Designing a minibinder against peptide deformylase

The target is peptide deformylase from Thermoanaerobacter pseudethanolicus.

Target sequence: MAIRYVRKIGDEVLRKKAKPVTEINSHILTILEDMAQTMYLNDGVGLAANQIGVLRRLVVIDVGEGLLELINPEIVYEEGEQVGAEGCLSIPGVVGEVKRPKKVKVKYLDREGKEREIEGEDLLARALCHEIDHLNGVLFIDKAIRFLDEEEKEQVKEV

Starting binder sequence: NEARELYKKLRKGKISTEEFFRKFLKLLEKKKGNKKIEKLYQEVKKLFEKAGEDYEEQLMALSIAYRRVMYELGMKFGVI

A model of the two together, with the target as the first chain:
């Protein structure tokens, strides 16, 4: 279990498309463990493998309900809309308002290779969309409808 | 907010993992009456004990505990 370096905007790896995982072996499981540790120790709600320089379709998320590990996640349903603030460990100091589905359904493989499906709403829906975008080389700044100034960023933190 | 300030100190290295653990549990005791928080009180103890003496594992355990509590309280945490 090791902390990985979080790649920052300007690094071309953040713009590459991650490849599907075709075999869940000890190497893939080690990456997931390292991703979770990296996420927690950097105070992230989620992390995509691209952000640690690994171009495999791996995502970890914990919105407060426990660690969710997603292998080859795919959004299969979207409903509604929400606008809310997003930041990113790869883009320090920047906060933008981003429109996302209010609810999503995501198919994925768990660490044992078992097919799973999860419905996310609100924060979880936002996190799922944000992290899956990373797998396609898409950053939240590509979708932000506006960026918050210093005063607005402080207000969001205090709410 | 007391929990948030305590967590900031932990992440900046201004207090030890043991000091955060002790003070965080004390804050949770003030919130007794919420069954989910009482359950999490026991989980926080177990997580920290399982981490043993390894600083990184202790820090990870406390980060997990912090976000679960903040989630149950409906408070913002973390970077999305």
């Amino acid at each position: 279990m090791a902390i990985r370096y979080v790649r920052k905007i300007g690094d071309e790896v953040l713009r590459k498309k991650a490849k599907p995982v075709t075999e869940i072996n000890s190497h893939i499981l080690t990456i997931l463990e390292d991703m979770a540790q990296t996420m927690y120790l950097n105070d992230g709600v989620g992390l995509a493998a691209n952000q640690i320089g690994v171009l495999r379709r791996l995502v970890v998320i914990d919105v407060g309900e426990g660690l969710l590990e997603l292998i080859n996640p795919e959004i299969v349903y979207e409903e509604g809309e929400q606008v809310g603030a997003e930041g990113c460990l790869s883009i320090p100091g920047v906060v933008g308002e981003v429109k996302r589905p209010k609810k999503v359904k995501v198919k994925y493989l768990d660490r044992e290779g078992k097919e799973r499906e999860i419905e996310g709403e609100d924060l979880l829906a936002r996190a799922l969309c944000h992290e899956i975008d990373h797998l396609n080389g898409v950053l939240f700044i590509d979708k932000a409808i506006r960026f918050l100034d210093e005063e607005e960023k402080e207000q969001v933190k205090e709410v | 907010n007391e929990a948030r300030e305590l967590y900031k100190k932990l992440r900046k290295g201004k207090i030890s993992t043991e000091e955060f653990f002790r003070k965080f549990l004390k804050l949770l005791e003030k919130k007794k009456g919420n069954k989910k928080i009482e359950k999490l009180y026991q989980e926080v103890k177990k997580l920290f004990e399982k981490a043993g003496e390894d600083y990184e594992e202790q820090l990870m355990a406390l980060s997990i505990a912090y976000r679960r509590v903040m989630y149950e309280l409906g408070m913002k945490f973390g970077v999305i």

All structures here, and all verdicts on whether a mutation strengthens, weakens or maintains binding, are computed rather than measured.

The first design combines E56Y and R67Y in the binder's fourth helix with F77S in its C-terminal loop, and it ranks far worse than the starting baseline. In that baseline, R67 lies against target Y40 and hydrogen-bonds to the backbone of target G44 and D62. F77 rests on target V45 and V63, while E56 is only at the edge of the contact. The variant cannot be placed reliably on the target, so its contacts are unknown. Losing arginine's hydrogen bonds or the phenyl ring could plausibly matter, but the effects cannot be separated. The baseline stays.

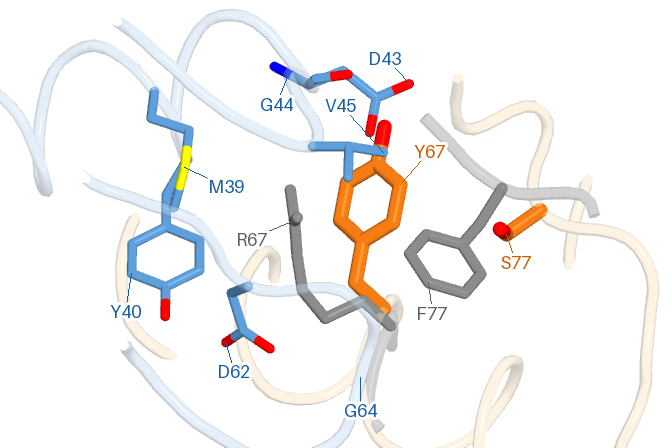
R67Y and F77S laid onto the earlier pose near target Y40, G44, V45 and D62, with old side chains gray, new ones orange and target residues blue. Only one of the repeated predictions is pictured each time, with dashes for its possible hydrogen bonds; a bond that most other predictions lack is treated as absent in the text.

With I80F, at the binder's C-terminus, predicted affinity increases. The isoleucine contacts target V45, E86, R126 and A127. Phenylalanine keeps those neighbours and reaches target H130, and its backbone now hydrogen-bonds to target Q51 and the main chain of G87 and L89. Elsewhere, binder R4 gains a salt bridge to target E154. The larger ring probably fills this pocket more fully and seats the tail where its backbone can pair with the target. This design becomes the baseline.

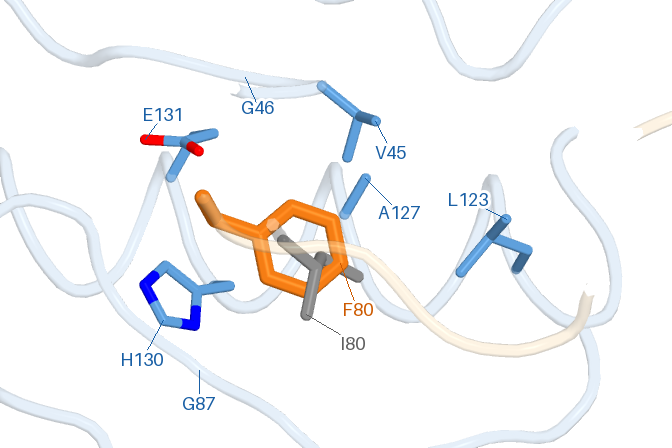
I80F among target V45, G87, A127 and H130.

Next come R11K in the first helix, R68K in the fourth and K76R in the terminal loop, and together they improve the modelled interface. Like the arginine before it, K11 touches target D43 and hydrogen-bonds to the backbone of target L41, but it adds a salt bridge with D43. Binder positions 68 and 76 only graze the target, before and after. Binder S63 gains a hydrogen bond to the backbone of target Y40, while binder Y71 loses one to target E65. The salt bridge is an appealing explanation, though no mutation is tested alone. All three are carried forward.

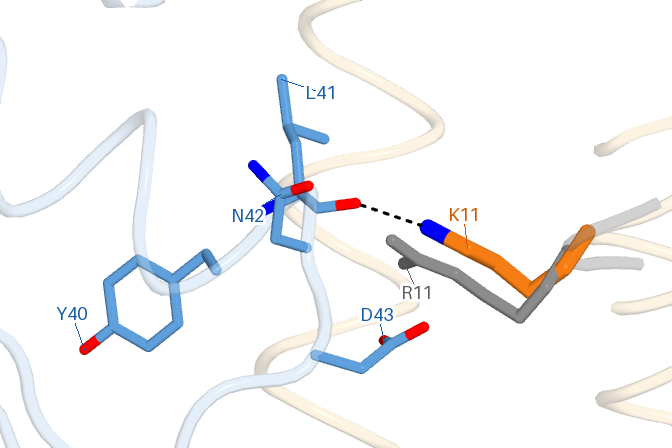
R11K beside target L41, N42 and D43.

Combining R76L, F77D and F80L in the terminal loop makes the modelled interaction much weaker. In the current baseline, F77 nestles among target A85, E86, V95, V156 and K157, whereas aspartate merely brushes K157. L80 keeps the pocket contacts of F80 but loses the hydrogen bonds to target Q51 and L89, and L76 picks up target V63. Putting a charge in a largely nonpolar site and loosening the terminus may both contribute. None of these mutations is kept.

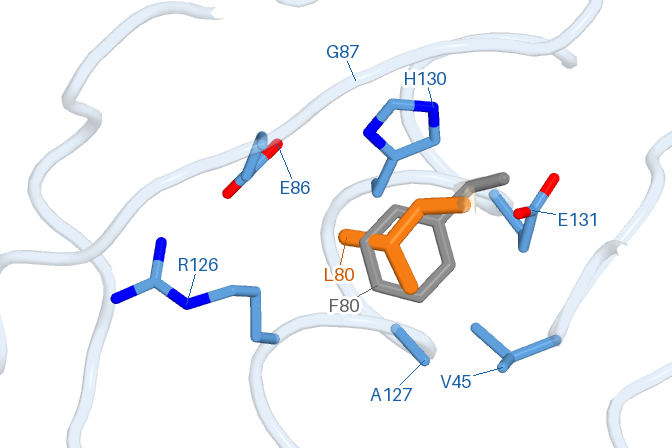
F80L with target V45, E86, R126, A127 and H130.

K68Y, in the fourth helix, ranks worse than the baseline. The lysine hardly engages target G64, E65 and G66, while tyrosine lies against target D62, G64 and G66 and hydrogen-bonds to D62. Nearby, binder Y71 regains its hydrogen bond to target E65 but loses contact with target L123. The new ring may disturb its neighbour's packing, although the contacts do not settle the cause. Extra contacts alone do not ensure a better prediction, and K68 stays.

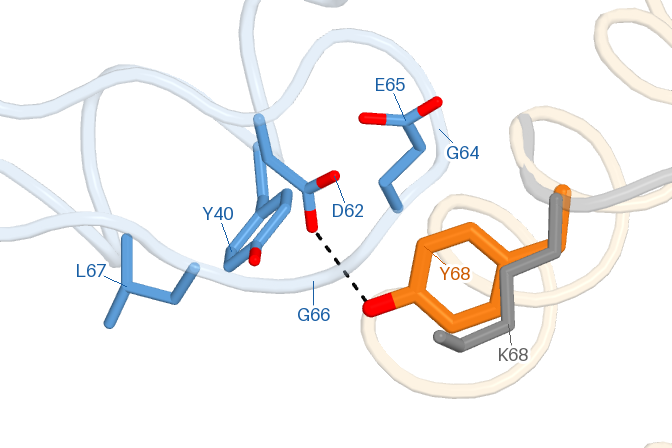
K68Y next to target D62, G64, E65 and G66.

A design carrying K68R and Y71T in the fourth helix and V79M in the tail is predicted to destabilize the complex considerably. R68 remains peripheral, and M79 preserves valine's backbone pairing with target V45 and its contacts with target G87, C88 and L89. The clearest difference is at binder position 71. Tyrosine spans target V63, G64, E65 and L123, while threonine hydrogen-bonds to the V63 backbone but no longer reaches E65 or L123. That smaller footprint is a possible cause, though it is not isolated here. The baseline is unchanged.

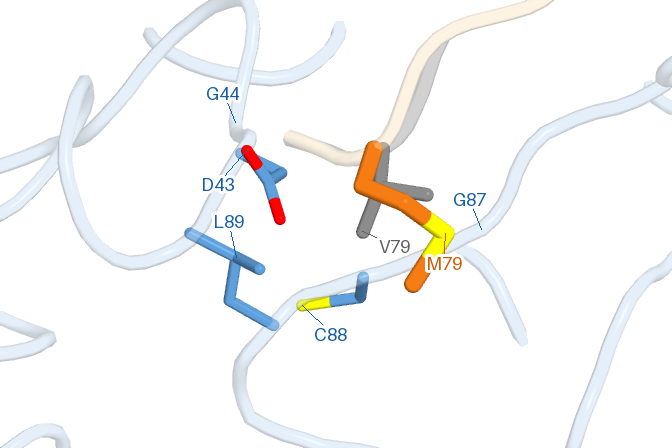
V79M alongside target G87, C88 and L89.

V79N on its own leaves predicted affinity about the same. Asparagine retains the main-chain hydrogen bond with target V45 and still touches target G87 and L89, exchanging valine's packing against target C88 for a hydrogen bond to that residue's backbone. This suggests that the position works largely through its main chain and can accept a small polar side chain. With no clear gain, the baseline keeps valine.

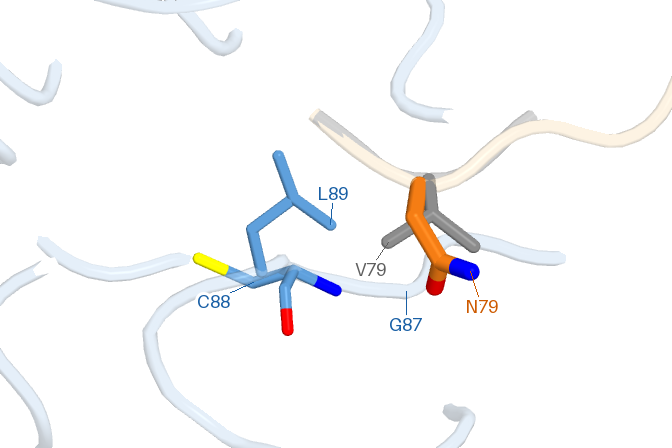
V79N near target G87, C88 and L89.

When the loop mutation F77A is made alone, predicted affinity decreases sharply. The phenyl ring bridges target A85, E86 and V95 and the helical residues V156 and K157. Alanine reaches none of them and only skims target V45. Binder R4 also loses its salt bridge to target E154, and binder M70 its contact with target V159. New hydrogen bonds from binder Y71 and R76 do not make up the difference. The ring appears to be an anchor that also supports neighbouring contacts, and it is retained.

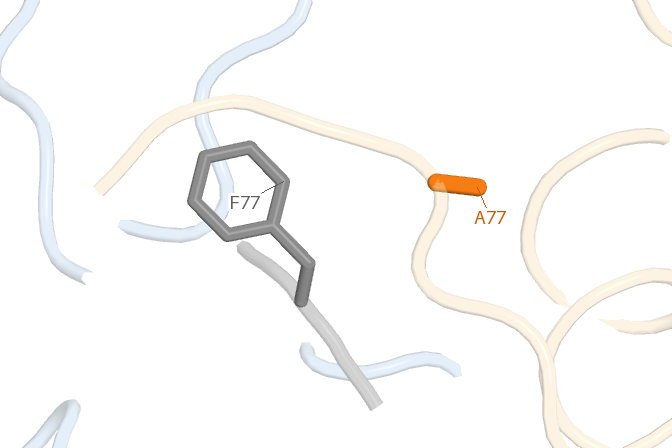
F77A with the old binder laid onto the new pose and no target residue close enough to draw.

L59N, in the fourth helix, makes the modelled interface deteriorate markedly. Both leucine and asparagine make only light contact with target L41, so direct contacts explain little of such a large effect. The one visible loss is the hydrogen bond from binder K11 to the backbone of target L41. Asparagine is more polar and less favourable in helices than leucine, so it might unsettle the binder's own structure. L59 stays.

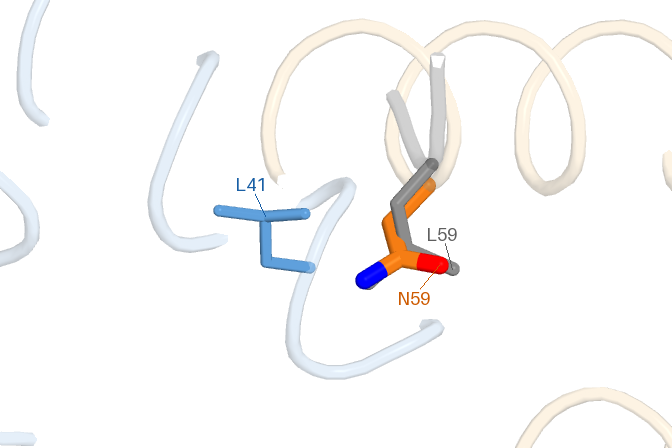
L59N beside target L41.

One position along the helix, M60I makes the modelled interaction stronger. Methionine and isoleucine both sit against target Q37, Y40 and L41, so no new partner accounts for the gain. One possibility is that the branched, less flexible isoleucine covers this patch while giving up less freedom of movement on binding. I60 joins the baseline.

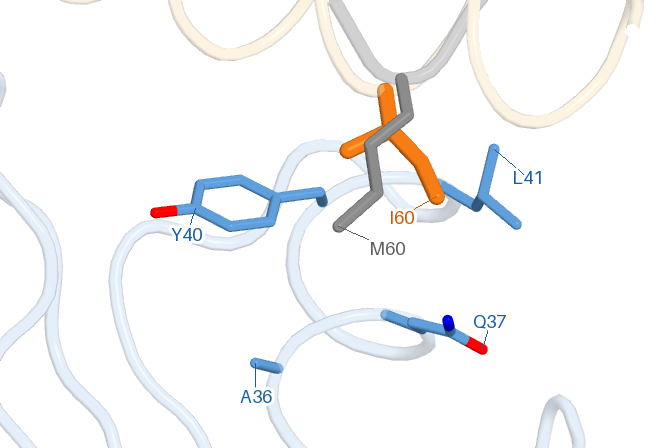
M60I against target Q37, Y40 and L41.

The next design combines the reversal I60M with Y71N in the same helix and G78F in the tail, and it ranks much worse. M60 has the same partners as I60, but N71 keeps only target G64 from the patch that tyrosine covers. F78 preserves glycine's backbone bond with target G87 and adds contacts with target A85, V95, V156 and K157. Binder F77 already uses that surface, so the rings may compete. Binder R4 also loses its hold on target E154 and K157. Any of the mutations could contribute, and all are dropped.

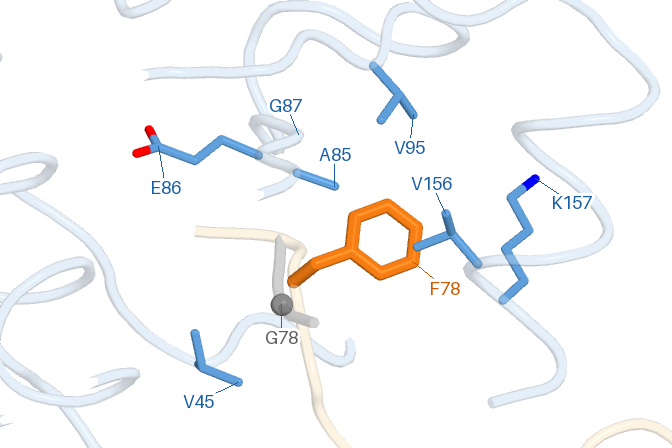
G78F among target A85, G87, V95, V156 and K157.

At the C-terminus, F80D is predicted to destabilize the complex severely. Phenylalanine fills the pocket formed by target V45, E86, R126, A127 and H130. Aspartate instead makes only glancing contacts with target loop residues D43 to G46 and G87 to L89. The terminal backbone hydrogen bonds disappear, and the binder's pose shifts. A short, negatively charged side chain is probably a poor match for a pocket that accommodates hydrophobic bulk and borders target E86. F80 remains.

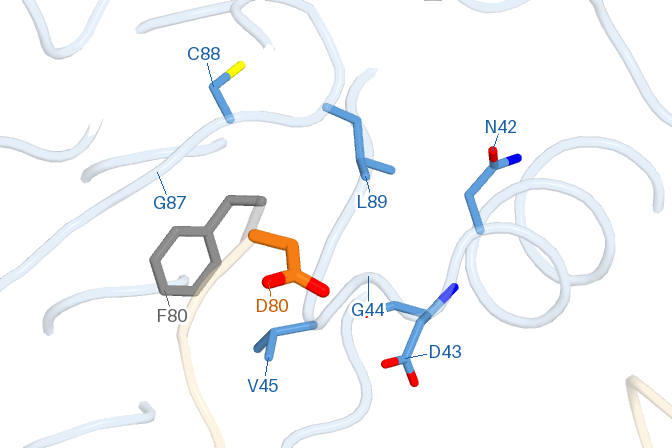
F80D near target D43, G44, V45, G87, C88 and L89.

R4H, in the first helix, leaves the modelled interaction essentially unchanged. Arginine forms a salt bridge with target E154, but also lies against the like-charged target K157. Histidine keeps the K157 contact and loses both the salt bridge and the close pairing of positive charges. The attraction and repulsion may roughly cancel, or both may be minor. The baseline keeps R4.

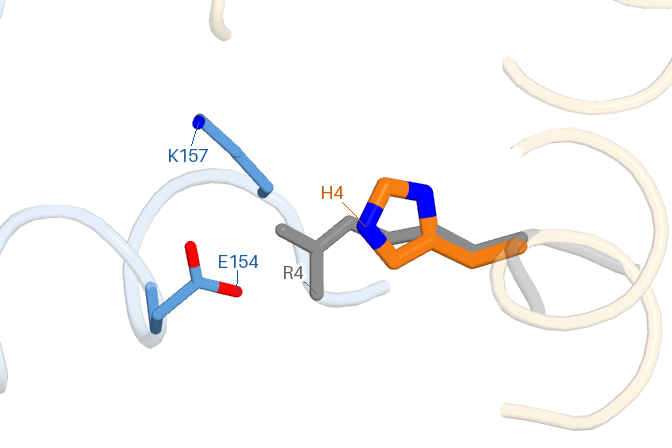
R4H with target E154 and K157.

With R67N and Y71D in the fourth helix and G78L in the tail, predicted affinity decreases greatly. Modelling gives no trustworthy arrangement of this complex, so only the old contacts can guide an explanation. Asparagine is probably too short to reproduce the hydrogen bonds from R67 to the backbone of target G44 and D62. Aspartate would put a negative charge near target E65, and leucine adds bulk where glycine pairs with target G87. The design is set aside.

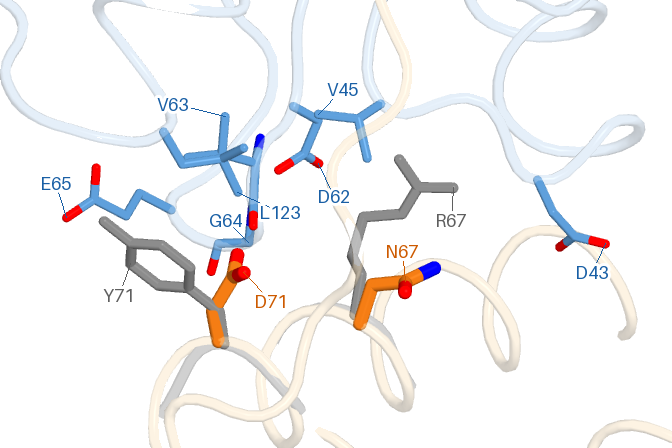
R67N and Y71D laid onto the earlier pose near target D62, V63, G64, E65 and L123.

The helix mutation K68R, together with M75L and G78H in the loop, causes the modelled interface to deteriorate substantially. R68 gains a hydrogen bond to the backbone of target G64. M75 leans on target K157 and V159, whereas leucine scarcely reaches V159. H78 keeps the backbone bond with target G87 and extends onto target V95 and V156, again entering the surface used by binder F77. Crowding there and the loss of methionine's reach are both reasonable suspects. The baseline holds.

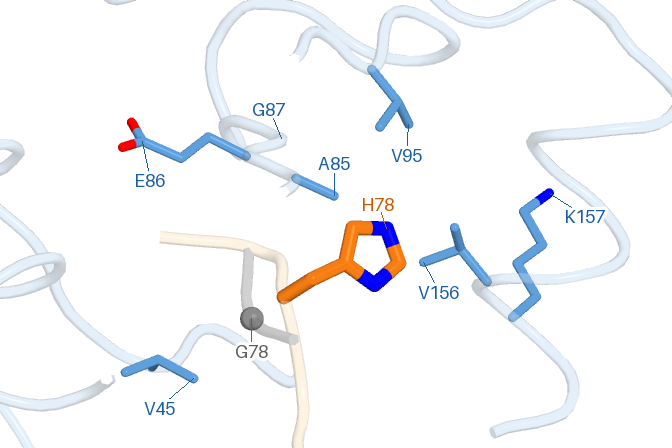
G78H beside target G87, V95, V156 and K157.

Y71E in the fourth helix, with M75E and V79Y in the loop, ranks far worse than the baseline. E71 retains only target G64 from tyrosine's packing partners and sits close to the like-charged target E65. E75 gives up target K157 and has just a faint contact with V159. Y79 pairs its backbone with target D43 and V45, but its side chain meets target K157 in place of G87, C88 and L89. Charge repulsion and lost nonpolar contact probably combine, and nothing is carried forward.

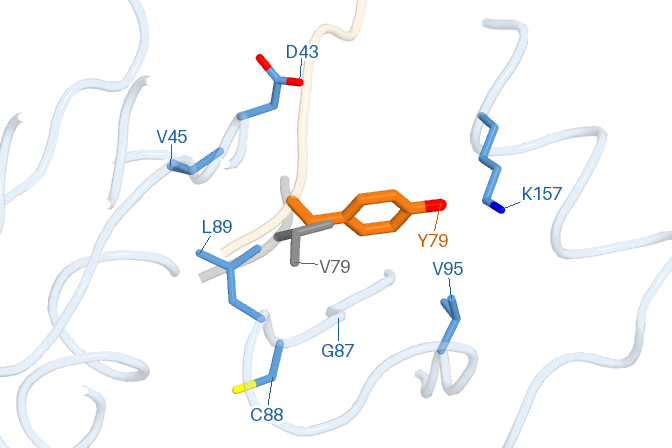
V79Y with target D43, V45, G87, L89 and K157.

G78D, alone in the tail, makes the modelled interaction far weaker. Glycine's main chain hydrogen-bonds with target G87. Aspartate loses that bond and is left in marginal contact with target V45. Binder R4 loses its salt bridge to target E154, and binder M70 parts from target V159. Glycine's small size and backbone freedom probably help the tail fit, which would also agree with the poor results of the combinations containing phenylalanine, leucine or histidine here. G78 is kept.

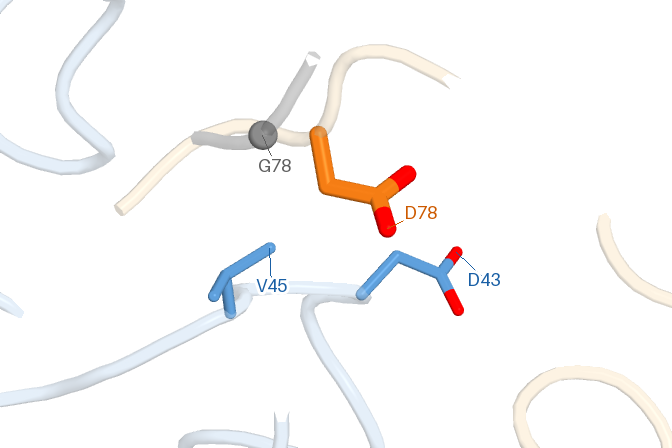
G78D near target D43 and V45.

The best design overall is the baseline established by M60I, carrying R11K, M60I, R68K, K76R and I80F. It ranks far better than the start, and its interface is predicted with confidence.

Final binder sequence: NEARELYKKLKKGKISTEEFFRKFLKLLEKKKGNKKIEKLYQEVKKLFEKAGEDYEEQLIALSIAYRKVMYELGMRFGVF

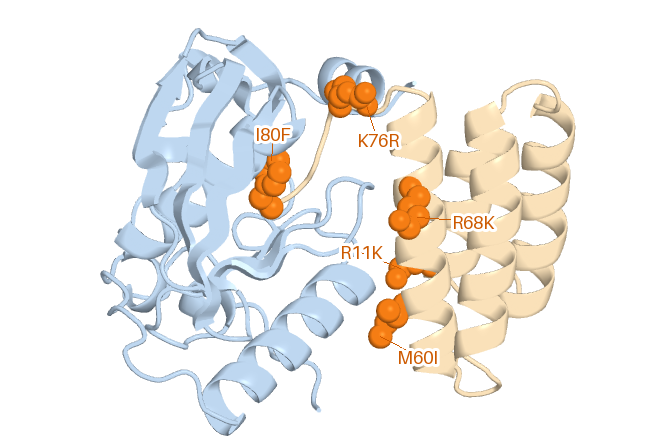
The whole final complex, with the target pale blue, the binder pale orange and side chains that differ from the start as orange spheres.

For this target, the predictions favor a binder whose C-terminal tail pairs its backbone with target V45, G87 and L89 and carries aromatic anchors. F80 suits the pocket by target A127 and H130, and F77 suits the surface around target V95 and V156. Between them, binder position 78 is best left as glycine, while position 79 accepts valine or asparagine.

Along the fourth helix, the predictions favor leucine at 59 and isoleucine at 60, facing the target's Y40 and L41 region. They also support keeping the long hydrogen-bond donor R67, the aromatic Y71 and the flexible, nonpolar M75 just beyond the helix, although that evidence comes only from combined mutations. The same caution applies to K11 opposite target D43. The salt bridge from binder R4 appears dispensable.

The changes to avoid, according to these predictions, are aspartate at binder positions 78 or 80, removal of the ring at 77, asparagine at 59 and tyrosine at 68. Acidic residues at 71, near target E65, and bulky residues at 78 also look unfavourable, even when the bulk adds contacts of its own.